Minibinder design against an actinomycete hemerythrin-like protein

The target is a hemerythrin-like domain-containing protein from Actinomycetes.

Target sequence: MKDHSENTLRAAIKSLRDTVTPAVDPSDPQAAEQLRLTIDFLEFLRTRLYDVHARHRYELEHQMVVARSLLKDAHQVSDRVGDAMIRALSTAAAAHADAATHTRDLQAASDALWGSVRTLVREAAAAPEAVQERISTSILSGMEPLVELESAWYLPFGFEPDPESVTPLADLWSTPSGTAS

Starting binder sequence: MIIIDSFEEFFEKIREKLSSGNPIKYKIVDFFLDKKIKKFEHLLEKLENSEIFWKAIKRGRKGGDKTSVPSYFDPLDILFQILINDLLKFVD

The two are predicted to dock like this:
Amino acid sequence: MKDHSENTLRAAIKSLRDTVTPAVDPSDPQAAEQLRLTIDFLEFLRTRLYDVHARHRYELEHQMVVARSLLKDAHQVSDRVGDAMIRALSTAAAAHADAATHTRDLQAASDALWGSVRTLVREAAAAPEAVQERISTSILSGMEPLVELESAWYLPFGFEPDPESVTPLADLWSTPSGTAS
Amino acid sequence: MIIIDSFEEFFEKIREKLSSGNPIKYKIVDFFLDKKIKKFEHLLEKLENSEIFWKAIKRGRKGGDKTSVPSYFDPLDILFQILINDLLKFVD
Repeated sequence: MKDHSENTLRAAIKSLRDTVTPAVDPSDPQAAEQLRLTIDFLEFLRTRLYDVHARHRYELEHQMVVARSLLKDAHQVSDRVGDAMIRALSTAAAAHADAATHTRDLQAASDALWGSVRTLVREAAAAPEAVQERISTSILSGMEPLVELESAWYLPFGFEPDPESVTPLADLWSTPSGTAS
Repeated sequence: MIIIDSFEEFFEKIREKLSSGNPIKYKIVDFFLDKKIKKFEHLLEKLENSEIFWKAIKRGRKGGDKTSVPSYFDPLDILFQILINDLLKFVD
């Protein structure tokens, strides 16, 4: 049985590009620009359609790496914050380990886990400077793969100044994380 | 809503908004935003001089409240996705 989602997008894009675009009033630059942006976003969606689930798994995996690196400092801020982060990590690990986890459940686990990181950062503003510095350093280091993901994800828009230096999505999905879970 | 006349002003307001007076947030936002600004500096210079781009920005930023499904694509939202989407998840 074949999924038709990509072909439906190809048909919509072709209709907009070949039939609608020539019909736009050339003296209306706003309409022309909005149509161009619409086509670009649909083309972007088409190129990412089958990677959406893998993106959410990659994102959750690296968020777990960040959160694990923060646990000792989280308990130095408070046991309540540290315990909440442990619970969010447990839920995230269970969702990540199950190959049948729905994409929306990965998103929910990611939102909850990153919410615990945001709570830590908020509460840590009152902690000693040494604790704040370790938290900052851990997040700065741990976010690099998430920043790399955004560069690779949005590559089809053509904004990257050196597109050949950007790691392809397939290589991101196949690269082991540091978590060895 | 951000009212801007230049990317320099825009990024300063982004630093302020995302950090919210938190020194940990400021350090993280400043570090990654600075890297992205340097990485995309030629694109940003090109876009800052684009009359069509700035007209689209002004149109998309009028009117206050937006629905959860916007009626217009905003070029600045595309730039947000490229520049700061990973940092937006860090904000409360």

All structures here are computed models, so every effect on binding is a prediction and not a measurement.

The first variant makes the edits I24V and F73L in the starting binder and is predicted to leave binding about unchanged. Val24 keeps Ile24's contacts with target Val121, Ala124 and Gln132, trading Ile135 for Ser136. Leu73, in a loop, keeps Phe73's backbone hydrogen bond to target Gln34 and its packing against Leu37, Thr38 and Phe41. The smaller hydrophobic side chains seem to do much the same work, and the starting design remains the running best.

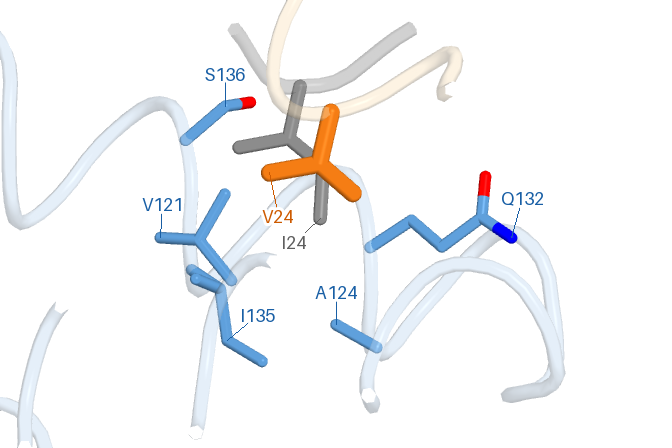
I24V beside target Val121, Ala124, Gln132, Ile135 and Ser136, with the old side chain in gray, the new one in orange and target residues in blue. These views use one predicted model apiece and draw its polar contacts as dashes; the discussion ignores those that don't recur across predictions.

R59Y with I82L is computed to be unfavorable. Arg59 only grazes target Gln30, and Tyr59 makes no lasting contact. Leu82 keeps Ile82's packing on target Tyr154 and Phe159 and adds Phe157. Elsewhere, binder Lys36 and Lys39 gain salt bridges to target Glu150, but binder Phe32 and Phe40 come off target Leu140 and Phe159, respectively. The lost hydrophobic packing may outweigh the gains. Neither edit is kept.

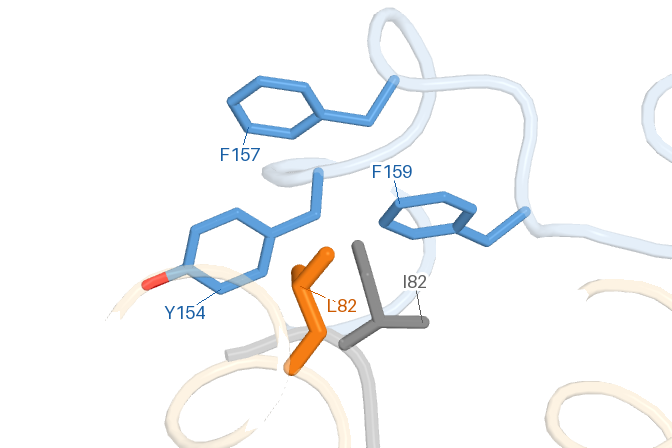
I82L with target Tyr154, Phe157 and Phe159.

Combining N22H and I78D is predicted to diminish binding sharply, and the complex cannot be modeled reliably. In the running best, Asn22 hydrogen-bonds to the backbone of target Val121, and Ile78 rests against target Phe41 and Phe159. Histidine may not reproduce that bond, and a charged aspartate is a poor match for two aromatic rings. Either could be responsible, and both are dropped.

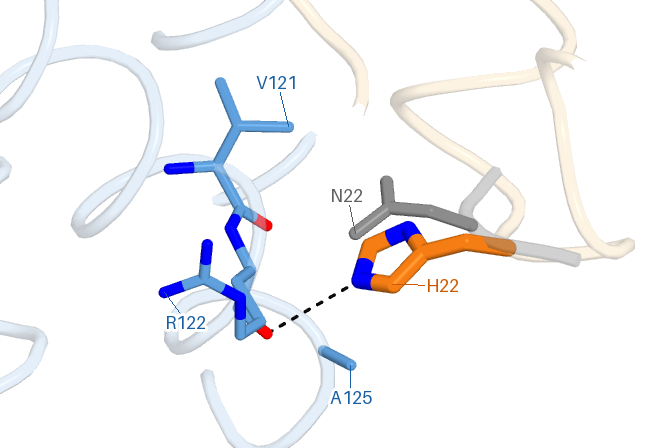
N22H near target Val121, Arg122 and Ala125.

At the same positions, N22K and I78S are computed to be strongly unfavorable, again leaving the binder's placement uncertain. Lysine lacks Asn22's short amide, and serine offers little of Ile78's nonpolar surface. Both rejected pairs suggest that the hydrogen bond, the hydrophobic contact or both matter, without separating them.

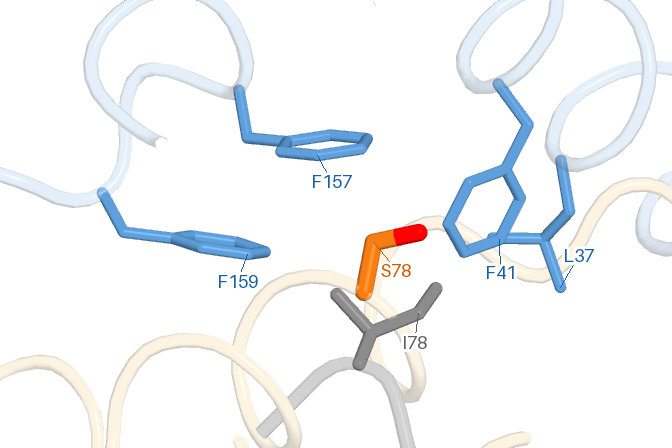
I78S with target Leu37, Phe41, Phe157 and Phe159, the variant overlaid on the earlier design's pose.

For P23Y with I24L, the models predict greatly diminished binding and give no dependable pose. Pro23 just brushes target Gln132, while Ile24 nestles among target Val121, Ala124, Gln132 and Ile135. A bulky tyrosine may disturb the start of the binder's second helix, or leucine may fit less well than the beta-branched isoleucine and valine. The pair is set aside.

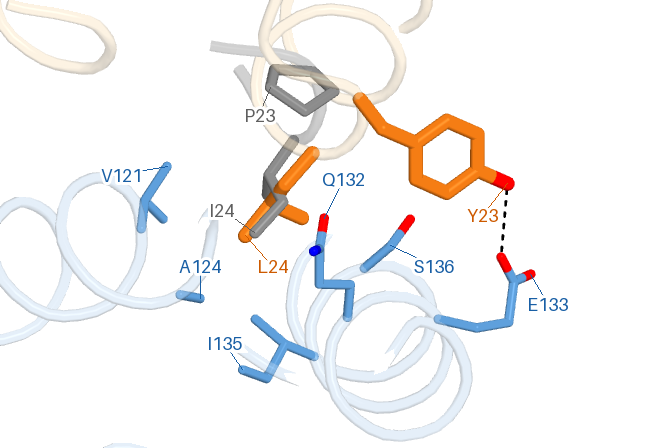
P23Y and I24L near target Val121, Ala124, Gln132, Glu133, Ile135 and Ser136.

P23G plus K27T is also computed to be highly unfavorable, with no trustworthy complex to inspect. Lys27 forms a salt bridge with target Glu133 and lies against Ser136, and a short, neutral threonine cannot supply that charge pair. Glycine in place of the rigid Pro23 may also loosen the helix. Neither is retained.

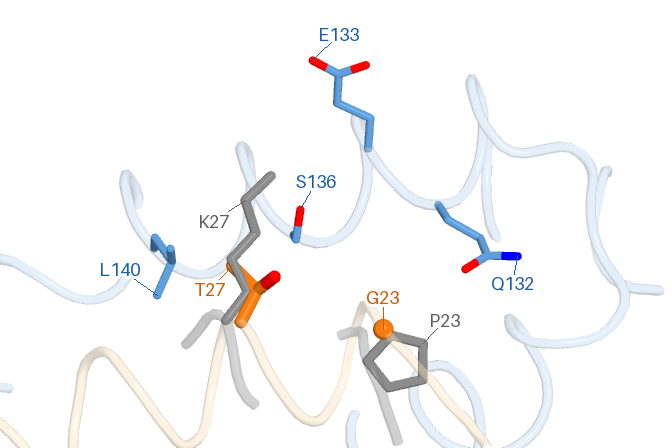
P23G and K27T near target Gln132, Glu133, Ser136 and Leu140.

The edits F90Y and V91N are predicted to diminish binding severely, and the binder's position is again unresolved. Phe90 packs against target Trp114 and Ile139, whereas Val91 scarcely reaches target Arg118. Tyrosine's hydroxyl could be costly to bury in that nonpolar patch, though the asparagine may share the blame. The starting design stays.

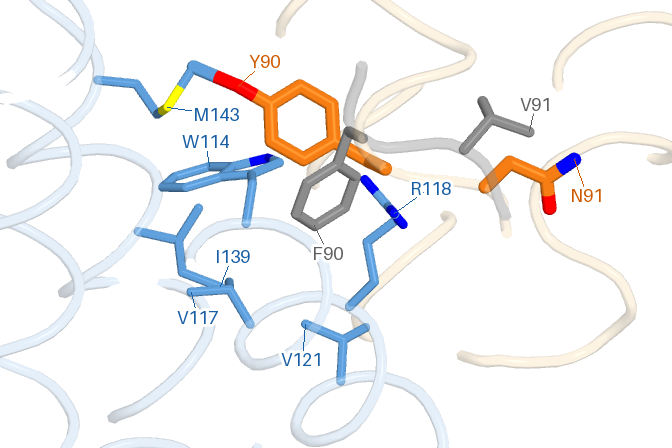
F90Y and V91N with target Trp114, Val117, Arg118, Val121, Ile139 and Met143.

With F73Y and L87V, predicted binding is essentially the same, though the pose shifts. Tyr73 holds none of Phe73's contacts with target Gln34, Leu37, Thr38 and Phe41, and position 87 has no stable target contact before or after. Binder Ile28 and Phe32 leave target Leu140, while binder Lys39 and His42 reach target Phe159. The new contacts may offset the losses, but the edits are not adopted.

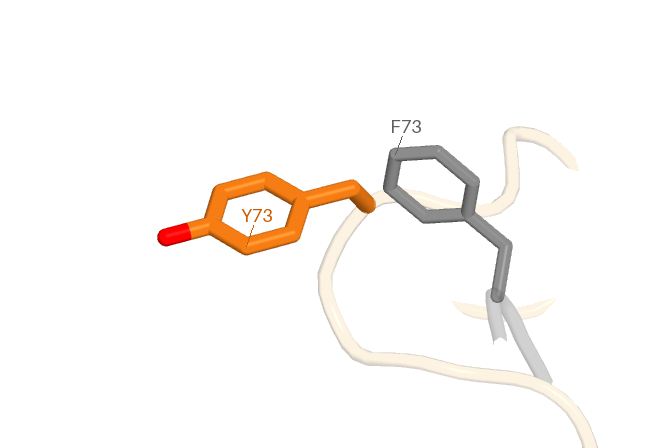
F73Y, with the old binder overlaid on the new pose and no target residue near enough to draw.

G21E together with P23K is predicted to boost binding. Lys23 replaces proline's glancing contact with a salt bridge to target Glu129, and Glu21 lightly touches target Ala125, where glycine made no lasting contact. The pose shifts so that binder Ile28 gains target Val121 and binder Phe31 gains target Met143 and Glu144, while binder Ile24 loses target Ala124 and binder Ile28 and Phe32 leave target Leu140. The added charge pair is a plausible cause, although it is not tested alone. Both edits enter the running best.

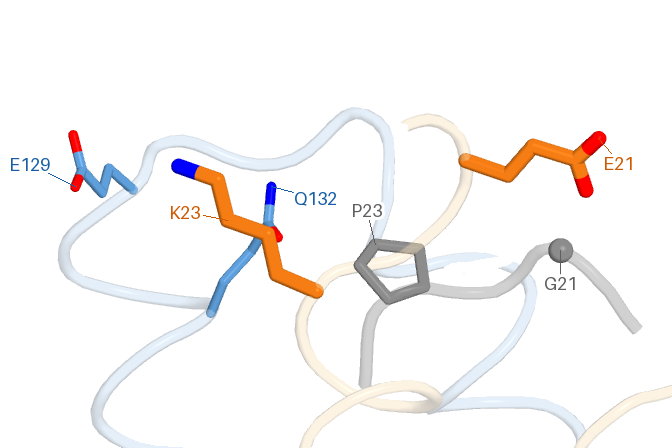
G21E and P23K with target Glu129 and Gln132.

On that design, Y72L and P75T are computed to be unfavorable. Tyr72 packs on target Gln34, which Leu72 hardly reaches. Thr75 exchanges Pro75's contacts with target Leu37 and Phe157 for a hydrogen bond to Gln34 and packing on Phe41. Binder Phe73 also loses target Thr38, and binder Phe40 loses target Phe159. The new contacts apparently do not repay the lost packing, and the edits are discarded.

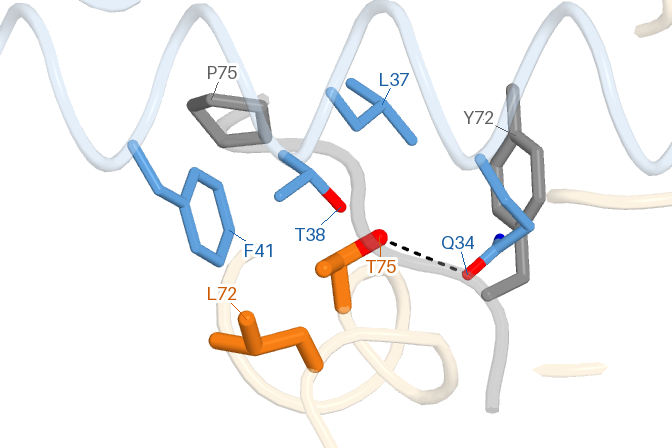
Y72L and P75T with target Gln34, Leu37, Thr38 and Phe41, the old binder overlaid on the new pose.

I52F with I82K is computed to be favorable. In this pose, neither isoleucine nor phenylalanine at 52 holds a target contact. Ile82 only skims target Tyr154, whereas Lys82 packs against it and forms a salt bridge with target Glu150, despite lying near the like charge of target Arg55. Lysine's long nonpolar stem and charged tip may suit this mixed surface, though an indirect effect of Phe52 is possible. This variant becomes the running best.

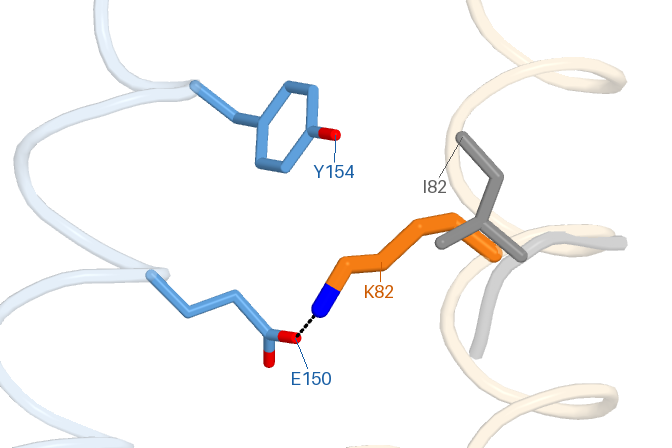
I82K with target Glu150 and Tyr154.

A steep drop in binding is predicted for I24H with F73V. His24 gives up Ile24's hydrophobic contacts with target Val121 and Ile135 and instead hydrogen-bonds to target Glu129 and Glu133. Val73 keeps the backbone bond to target Gln34 but none of Phe73's packing. Binder Asn22 also loses its bond to target Val121, and binder Lys35 its salt bridge to target Glu144. Since Tyr73 shed its contacts without an overall penalty, the disruption around position 24 may matter more. Both edits are rejected.

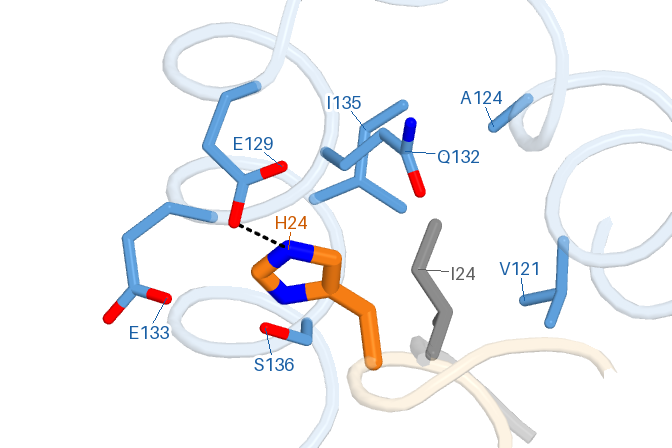
I24H among target Val121, Ala124, Glu129, Gln132, Glu133, Ile135 and Ser136.

K23T and K27Y together are computed to be very unfavorable. The two lysines form salt bridges with target Glu129 and Glu133, and both bridges disappear. Thr23 merely grazes target Gln132 and Ser136, and Tyr27 rests on Ser136. This acidic stretch of helix appears to prefer positive partners, so the lysines stay.

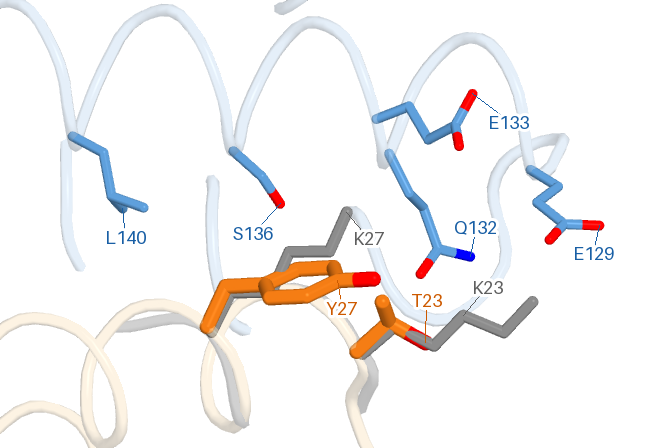
K23T and K27Y with target Glu129, Gln132, Glu133, Ser136 and Leu140.

The variant carrying K25A and F40L is predicted to diminish binding substantially. Lys25 lies against target Val121 and Arg122, while Ala25 keeps only a faint touch on Val121. Phe40 covers the target loop of Phe159, Glu160 and Pro161, with which Leu40 makes no persistent contact. Both replacements are probably too small to reach their partners well, and neither is carried forward.

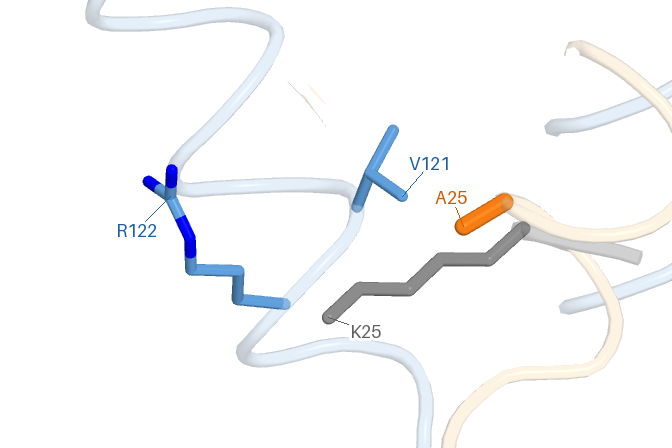
K25A with target Val121 and Arg122.

F73W paired with D86H is computed to be unfavorable. Trp73 makes the same contacts as Phe73. His86 lightly touches target Trp114 and removes a negative charge that sat close to target Glu150, which might be expected to help, so the edited residues' contacts do not explain the result. Elsewhere, binder Lys36 loses its salt bridge to target Glu150, and binder Tyr72 its hydrogen bond to target Glu33. The running best is unchanged.

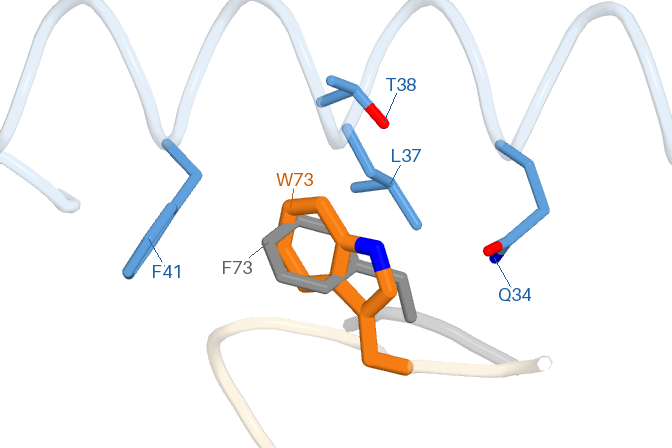
F73W with target Gln34, Leu37, Thr38 and Phe41.

I24V, this time with G60A, is predicted to boost binding. Val24 keeps target Val121 and Gln132 and trades Ile135 for Ala124. Position 60 has no lasting target contact either way, but alanine may steady the binder's third helix. Binder Lys39, Tyr72 and Pro75 gain packing on target Phe159, Gln30 and Phe41, respectively, while binder Lys82 loses target Glu150 and Tyr154. I24V was earlier part of a neutral pair, so valine cannot be credited alone. Both edits join the running best.

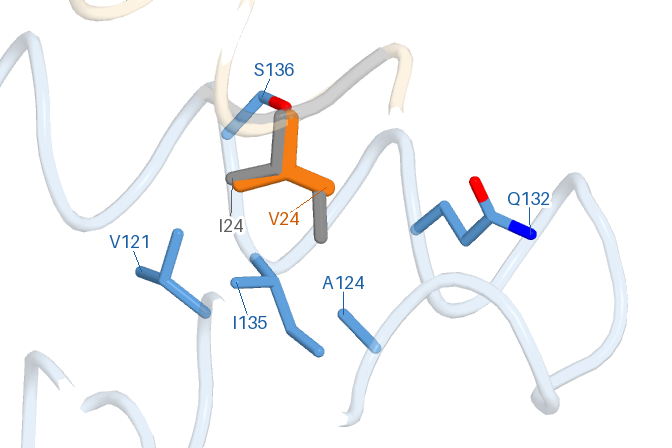
I24V with target Val121, Ala124, Gln132, Ile135 and Ser136.

D77N with F80H is predicted to diminish binding markedly and is not kept. Neither position holds a target contact before or after, so direct contacts offer no explanation. Binder Leu79 loses target Phe157 and binder Lys39 loses target Phe159, perhaps because the edits unsettle the binder's fourth helix.

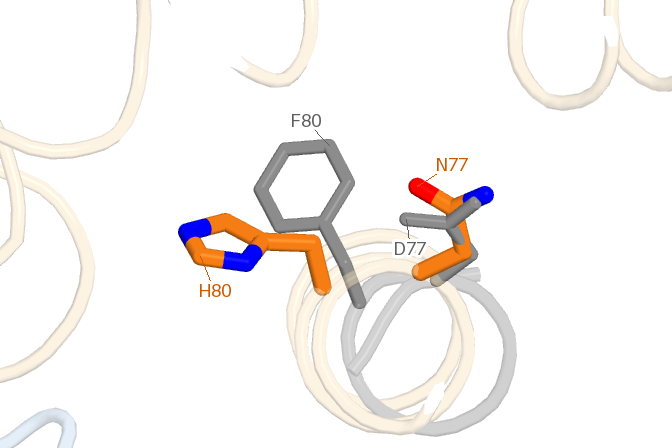
D77N and F80H, with no target residue near enough to draw.

The best design overall carries G21E, P23K, I24V, I52F, G60A and I82K. It has a confidently modeled interface and is predicted to bind far better than the starting design.

Final binder sequence: MIIIDSFEEFFEKIREKLSSENKVKYKIVDFFLDKKIKKFEHLLEKLENSEFFWKAIKRARKGGDKTSVPSYFDPLDILFQKLINDLLKFVD

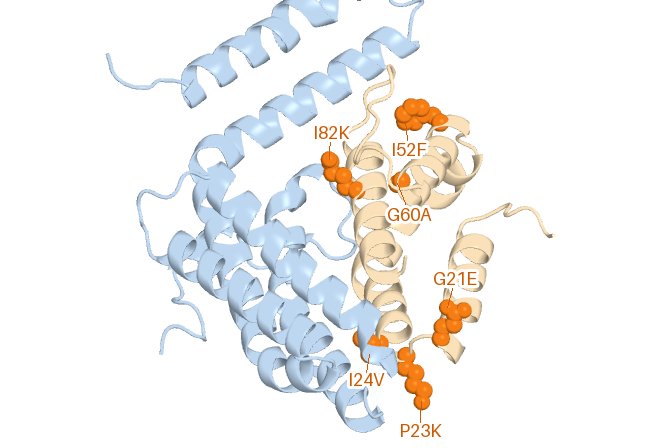
The whole final complex, with the target in pale blue, the binder in pale orange and side chains that differ from the start as orange spheres.

Because the edits come in pairs, preferences at single positions are inferences. The predictions favor positive charge facing the target's acidic residues: binder Lys23 for Glu129, Lys35 for Glu144, Lys36 for Glu150 and Lys39 for Glu160. They also favor keeping binder Lys27, although its bridge to target Glu133 is not among the final contacts. Around target Val121, they favor a binder with Asn22 for the backbone hydrogen bond, valine or isoleucine at 24, a long side chain at 25 and nonpolar Ile28 and Phe90.

Hydrophobic packing carries much of the rest. Binder Phe31 covers target Leu140, Met143 and Val147, and binder Phe40, Pro75, Leu76 and Leu79 gather around target Phe157 and Phe159. Binder Tyr72 and Phe73 meet the target helix running from Gln30 to Phe41, with leucine or tyrosine apparently tolerated at 73. The predictions argue against removing the lysines at 23 and 27, placing polar side chains at 24, 78 or 90, shrinking residues 25, 40 or 72, and assuming that binder positions without target contacts, such as 77 and 80, are free to change.